The starting design is a 116-residue nanobody (VHH) that lies side-on against a transferase from Bacillales, using its framework as well as its CDR loops.

Target: MIYNFEGQKPDVHESVYLAPNTYIIGNVKLEADVSIWFNSVLRGDNDSIKIGTGTNVQEGTMIHVDEGYPVTIGQNVTIGHNCVIHGCTIEDGALIGMGAIILNGAQIKAGAVIAAGAVVGENKVIEGNMLAAGVPARTLKPVQEELQERILGGAEFYRKNALKFRRAGIL

Starting nanobody: QVQLQESGGGLVQAGGSLRLSCVASGRPISLLVMVWFRQAPGKERKFVAAIQNEDTVYAESVKGRFTISRDNAKNTVHLQMNSLKPEDTAVYYCHSVDLEVEQAYWGKGTQVTVSS

Predicted complex (target, then binder):
């Protein structure tokens, strides 16, 4: 479901996969090969949401903004299921683990990994290629090369899986 | 499967206090990330506070006024809300994340109304 809101119309690239029961509202831009999976909500009513090429947003994730706190998500980012993504920046190749909560003004730098269930506090910066975990999230260690490769493979898997679901007519 | 039941909401004057409770069943809360969200009329659910083991984090808007705590013996998490403001008026939802089974759960909510 794509909805205009107060003169703001979602800009959805033709290659984007939107699974059933998804809601894309207002000032939202989805670049090429983005996939939005079942039961996810992207609400760009108070500011903008922009999602870069090849990013997957998995089932049940909520993305919202406050005035002055847009959401910008880079390329080939993986956003795990049941996340709360609010008013933050997530750079290229990052992985957001299932159930993570990312709050206003937080910055997840390129290639960073946010562990499942972590809470990244307001205005917190997680440095690139670092693993962060916990409540509140703390940087633990650099992301190992093997994990980096699995993250890239996972994003590619979701891109290919979106094509399969679209060909199957699951719209 | 975790079930969450909130209680303790009600009507209170500005400056007053309330204590919310969330009773979990199905899993010990010691194995869960426990979270409070709130939803003001016509708005989305917003983060309030979270607890995992002894560690806590708060939204800036409630820091210093609200305290999240847990009672493992009663499988209950609490939100002590002091110095309440009309802006705190919302339905308060208990939320949990179970990392072992990769599932998240929501309670039905409890209404808090703060009058001026």
């Amino acid at each position: 479901m794509i909805y205009n809101f107060e003169g703001q119309k979602p800009d959805v690239h033709e290659s984007v996969y939107l699974a059933p029961n998804t809601y894309i509202i207002g000032n939202v831009k989805l670049e090429a090969d983005v996939s939005i999976w079942f039961n996810s909500v992207l609400r760009g009513d108070n500011d903008s949401i922009k999602i870069g090429t090849g990013t997957n947003v998995q089932e049940g994730t909520m993305i919202h903004v406050d005035e002055g706190y847009p959401v910008t998500i880079g390329q080939n980012v993986t956003i795990g299921h049941n996340c709360v993504i609010h008013g933050c920046t997530i750079e290229d190749g990052a992985l957001i683990g299932m159930g993570a909560i990312i709050l206003n003004g937080a910055q997840i730098k390129a290639g960073a990994v946010i562990a499942a269930g972590a809470v990244v506090g307001e205005n917190k910066v997680i440095e690139g290629n670092m693993l962060a975990a916990g409540v509140p999230a703390r940087t633990l260690k650099p992301v190992q090369e093997e994990l980096q490769e699995r993250i890239l493979g996972g994003a590619e898997f979701y891109r290919k899986n979106a094509l399969k679901f679209r060909r199957a007519g699951i719209l | 499967q975790v079930q969450l039941q909130e209680s303790g909401g009600g009507l209170v004057q500005a400056g007053g206090s309330l204590r919310l409770s969330c009773v979990a069943s199905g899993r010990p809360i010691s194995l869960l990330v426990m979270v409070w969200f709130r939803q003001a009329p016509g708005k989305e659910r917003k983060f309030v506070a979270a607890i995992q083991n002894e560690d806590t984090v708060y939204a800036e808007s409630v820091k210093g006024r609200f305290t999240i705590s847990r009672d493992n013996a009663k499988n209950t998490v609490h939100l002590q809300m002091n110095s309440l403001k009309p802006e705190d008026t919302a339905v308060y939802y208990c939320h949990s994340v179970d990392l072992e089974v990769e599932q998240a759960y929501w309670g039905k909510g409890t209404q808090v109304t703060v009058s001026s």

Numbering runs sequentially along each chain and follows no antibody scheme. Nothing here is measured at the bench: the structures and the effect of each edit are computed predictions.

Binder V35, F37 and F47 cover a hydrophobic patch formed by target V84, I101, L103 and V119. CDR2 rests on target V119, V135 and P136, while CDR3 lies along target H81, N82, M98 and A116. The framework adds polar links, with E44 hydrogen-bonded to target H64, K46 in a salt bridge with target D66, and E60 joined to target E122 by a backbone hydrogen bond. Each step edits the incumbent, meaning the best nanobody so far.

Step 1 is A50→S in CDR2, and the modelled interaction gets much weaker. The alanine only grazes target V119 and V135, and the serine variant cannot be placed reliably. A hydroxyl may be costly between nonpolar side chains that offer it no hydrogen bond. The starting design stays.

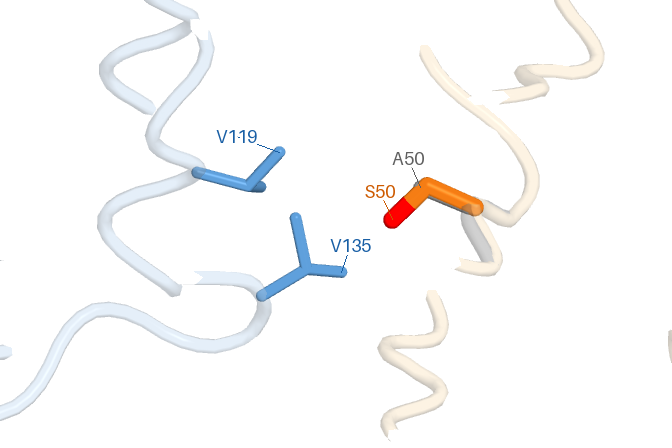
A50→S overlaid on the earlier pose near target V119 and V135, with the old side chain gray, the new one orange and target residues blue. Only one of the repeated predictions is pictured each time, with dashes for its possible hydrogen bonds; the discussion ignores those that don't recur across predictions.

Step 2, V97→D in CDR3, is predicted to be strongly deleterious and is dropped. Valine sits against target M98, whereas aspartate leaves the binding mode uncertain. The likely cost is stripping water from a carboxylate to put it beside a methionine.

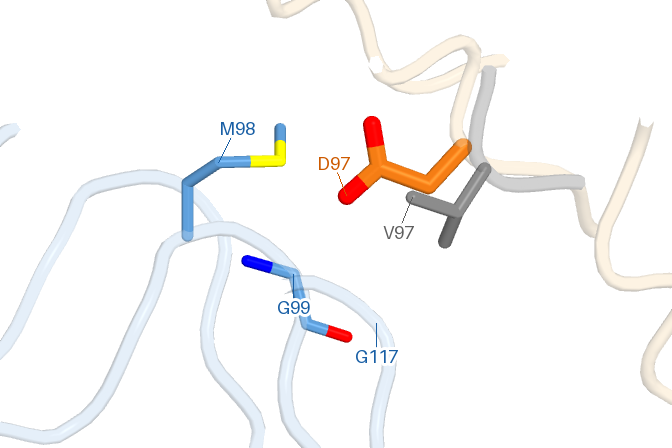
V97→D overlaid on the earlier pose, with target M98, G99 and G117.

Step 3 makes I51→W in CDR2, and this variant is expected to be a far weaker binder. Isoleucine has only marginal contact with target V135, and no dependable complex emerges with tryptophan. This position usually points into the nanobody's core, so the large ring may distort the loop. I51 stays.

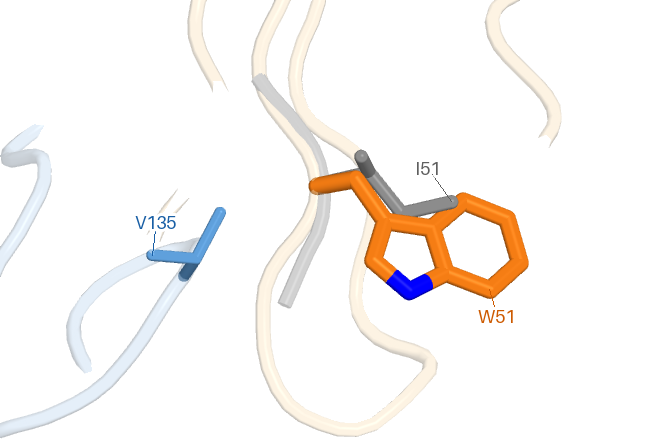
I51→W overlaid on the earlier pose, with target V135.

In step 4, with V57→L in CDR2, the modelled interaction gets stronger. Valine lies against target V119, V135 and P136, and leucine keeps V119 and P136 while giving up V135. No new partner explains the gain, though the longer side chain may fit the remaining ones more snugly. The L57 design becomes the incumbent.

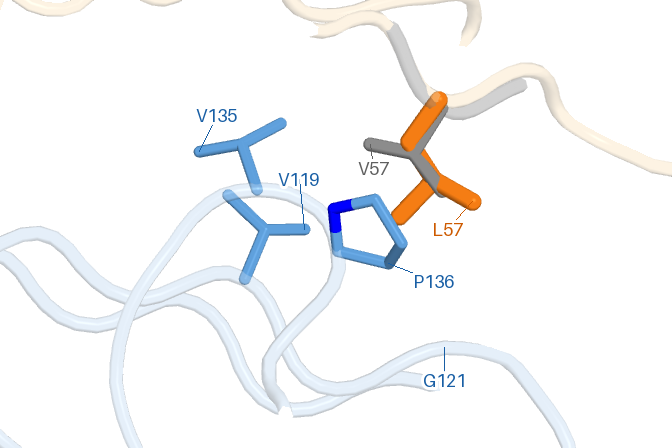
V57→L with target V119, G121, V135 and P136.

Step 5, Q103→E in CDR3, is predicted to be neutral. Glutamine brushes target N82 and M98, and glutamate brushes only M98. So peripheral a side chain can probably keep its new charge in water. The incumbent retains Q103.

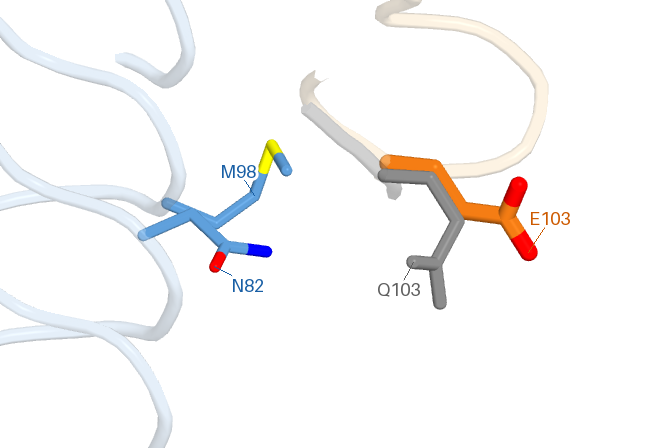
Q103→E with target N82 and M98.

Step 6 puts A104→V into CDR3, an edit predicted to be beneficial. Both residues rest on target N82, and elsewhere binder E44 gains contact with target H86. Valine's extra methyl groups may fill spare room, although a small shift of the whole interface could also contribute. V104 is carried forward alongside L57.

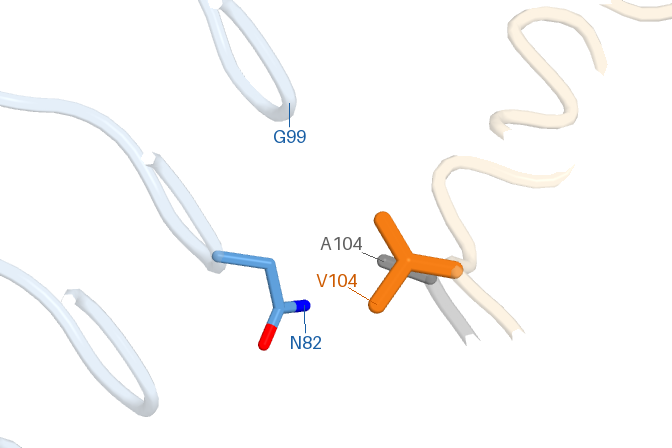
A104→V with target N82 and G99.

Step 7 tries V33→T in CDR1, and the modelled interaction weakens sharply. Either residue just skims target G117 and V135. Farther off, binder E44 gains a salt bridge to target R43, but binder V97 loses its packing against target M98 and G99. Swapping a methyl for a hydroxyl may unsettle the neighbouring CDR3, at a cost the new ion pair does not repay. V33 stays.

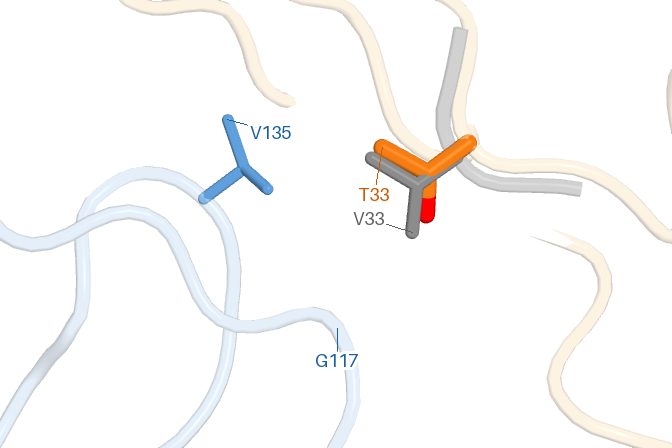
V33→T with target G117 and V135.

Step 8, V104→W, is predicted to be very harmful. Valine fits against target N82, but the tryptophan variant has no trustworthy placement. An indole is probably too large for this spot, and the incumbent keeps valine.

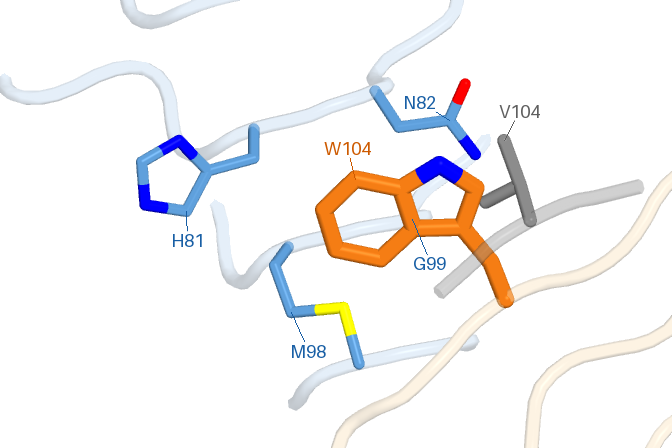
V104→W with target H81, N82, M98 and G99.

In step 9, T56→V in CDR2 leaves the modelled interaction about the same. Threonine and valine alike make only glancing contact with target V135 and P136. Removing the hydroxyl presumably gains little where so little surface is buried. The edit is not kept.

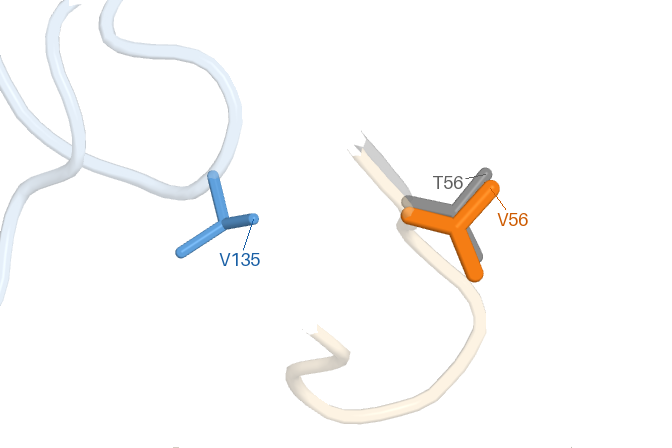
T56→V with target V135.

Step 10 is I51→F, which is expected to give a much weaker binder and is discarded. Isoleucine's faint contact with target V135 hardly explains this, and the variant's position is unresolved. Phenylalanine and tryptophan both fare badly, which suggests that aromatic bulk here disturbs the support beneath CDR2.

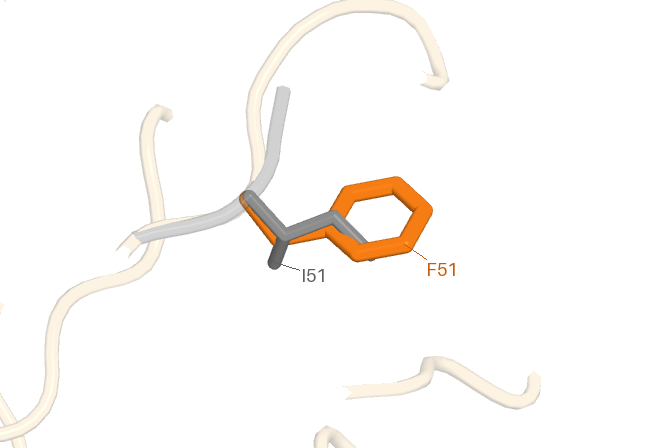
I51→F overlaid on the earlier pose, with no target residue near enough to draw.

With V104→P in step 11, the modelled interaction gets far weaker. Valine's contact with target N82 gives way to an uncertain complex. Proline restricts the backbone and lacks an amide hydrogen, so it may bend CDR3 out of its binding shape. V104 remains.

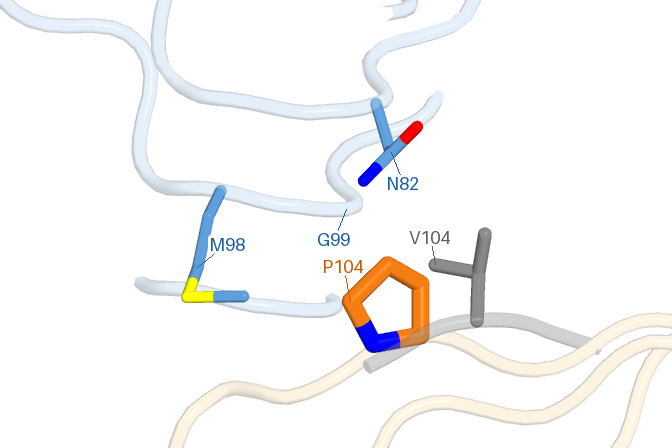
V104→P with target N82, M98 and G99.

Step 12, A50→L, is predicted to be severely deleterious. Alanine sits just within reach of target V119 and V135, and leucine would suit them chemically, yet it yields no reliable complex. Taken with the serine result, this points to a tight space that needs a side chain both small and nonpolar. A50 is retained.

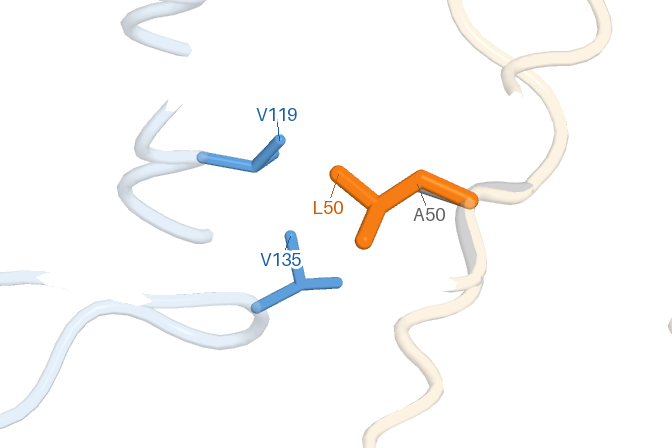
A50→L overlaid on the earlier pose, with target V119 and V135.

Step 13 makes V104→L, and a far weaker binder is expected. Valine lies against target N82, while the leucine variant cannot be positioned with confidence. Leucine reaches farther and lacks the β-branching that favors an extended backbone. A compact site on an extended stretch of CDR3 would account for valine outdoing alanine, and for the losses with leucine, tryptophan and proline. The incumbent stands.

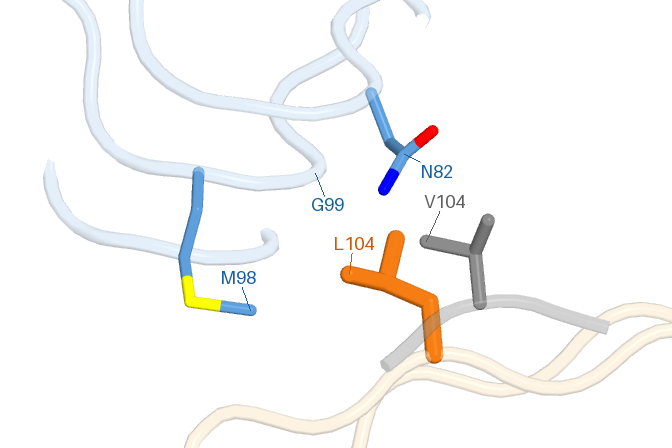
V104→L with target N82, M98 and G99.

In step 14, L57→W is predicted to be highly harmful. Leucine nestles against target V119 and P136, and tryptophan leaves no convincing arrangement. The site seems to have room for the move from valine to leucine but not for a rigid double ring. L57 stays.

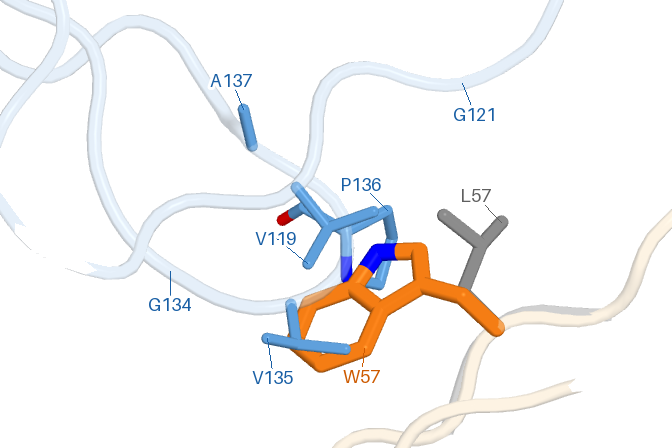
L57→W overlaid on the earlier pose, with target V119, G121 and G134 to A137.

Step 15 brings L99→T to CDR3, and the variant is expected to be a stronger binder. Both side chains rest on target A116, so the contacts do not explain the gain. The smaller, more polar threonine may be better suited to a partly exposed position. T99 joins L57 and V104 in the incumbent.

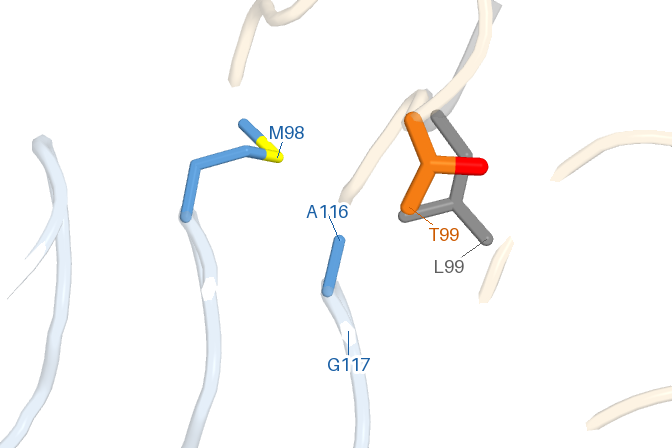
L99→T with target M98, A116 and G117.

Step 16, V35→I in CDR1, is predicted to be harmless but brings no gain. Isoleucine meets target I101 just as valine does, so one more carbon is apparently tolerated in this hydrophobic contact. The incumbent keeps V35.

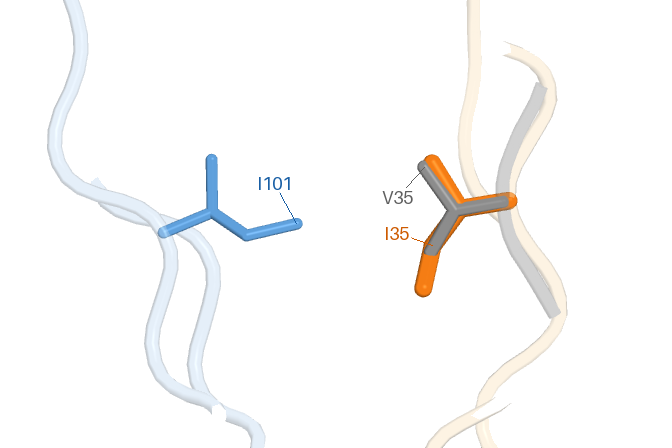
V35→I with target I101.

After E102→R in CDR3 at step 17, the modelled interaction is essentially unchanged. Both residues lean on target M98, and arginine also has a backbone hydrogen bond to target H81, as glutamate did in the starting design. Neither contact requires a particular charge, which may be why the reversal matters so little. E102 remains.

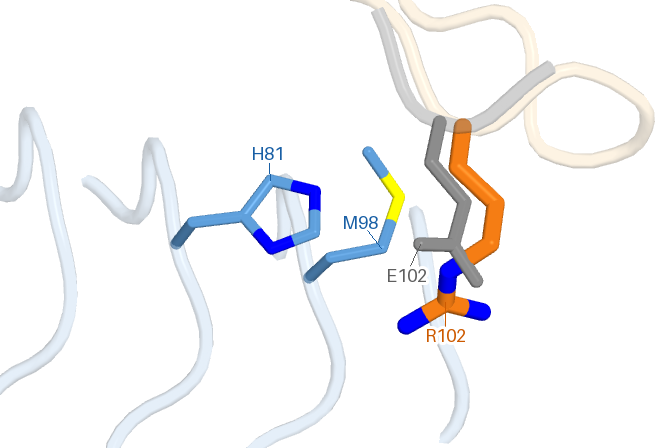
E102→R with target H81 and M98.

Step 18 is V35→Y, and the modelled interaction gets much weaker. Valine presses against target I101, while the tyrosine variant finds no dependable fit. Since isoleucine is tolerated, the likely trouble is a bulky ring with a polar tip crowding the hydrophobic patch. The edit is dropped.

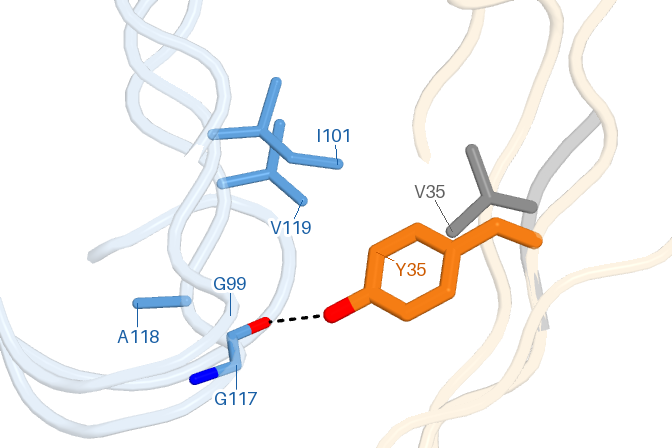
V35→Y with target G99, I101, G117, A118 and V119.

The best design overall is the incumbent from step 15, carrying V57→L, L99→T and A104→V. It is expected to be a much stronger binder than the starting nanobody, and its interface is predicted with confidence.

Final nanobody: QVQLQESGGGLVQAGGSLRLSCVASGRPISLLVMVWFRQAPGKERKFVAAIQNEDTLYAESVKGRFTISRDNAKNTVHLQMNSLKPEDTAVYYCHSVDTEVEQVYWGKGTQVTVSS

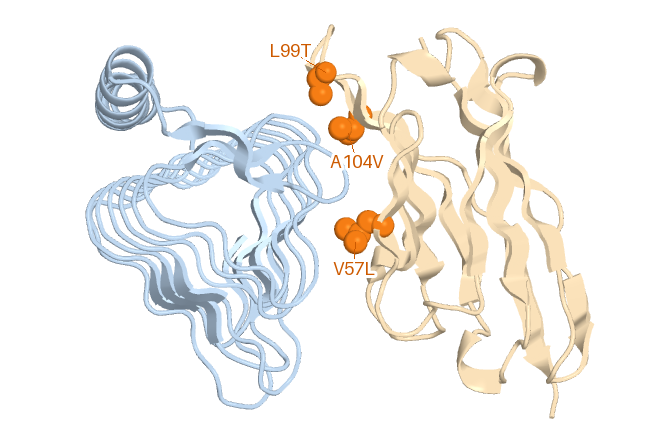
The whole final complex, with the target pale blue, the binder pale orange and the changed side chains L57, T99 and V104 as orange spheres.

On this target, the predictions favor a closely fitted, mostly nonpolar face. Binder V35, F37 and F47 cover target V84, I101, L103 and V119, binder V97 sits on target M98 and G99, and binder V33, Q52 and W106 meet target G117, V135 and M62, respectively. Around them, binder K46 and D55 form salt bridges with target D66 and R138, and binder E60 keeps its backbone bond to target E122. Binder E44 hydrogen-bonds to target H64 and H86, despite lying near the like charge of target D66. The framework residues, Q52 and D55 are never edited, so their roles rest on the modelled structure alone.

Among the binder side chains tried, the predictions favor leucine at 57 against target V119 and P136, valine at 104 against target N82, and threonine at 99 against target A116. They also favor keeping alanine at 50, isoleucine at 51, valine at 33 and 97, and valine or isoleucine at 35. Positions 56, 102 and 103 each accept the substitution tried, without benefit. The changes predicted to do harm are polar or charged groups at 33, 50 and 97, aromatic rings at 35, 51, 57 and 104, leucine at 50 or 104, and proline at 104.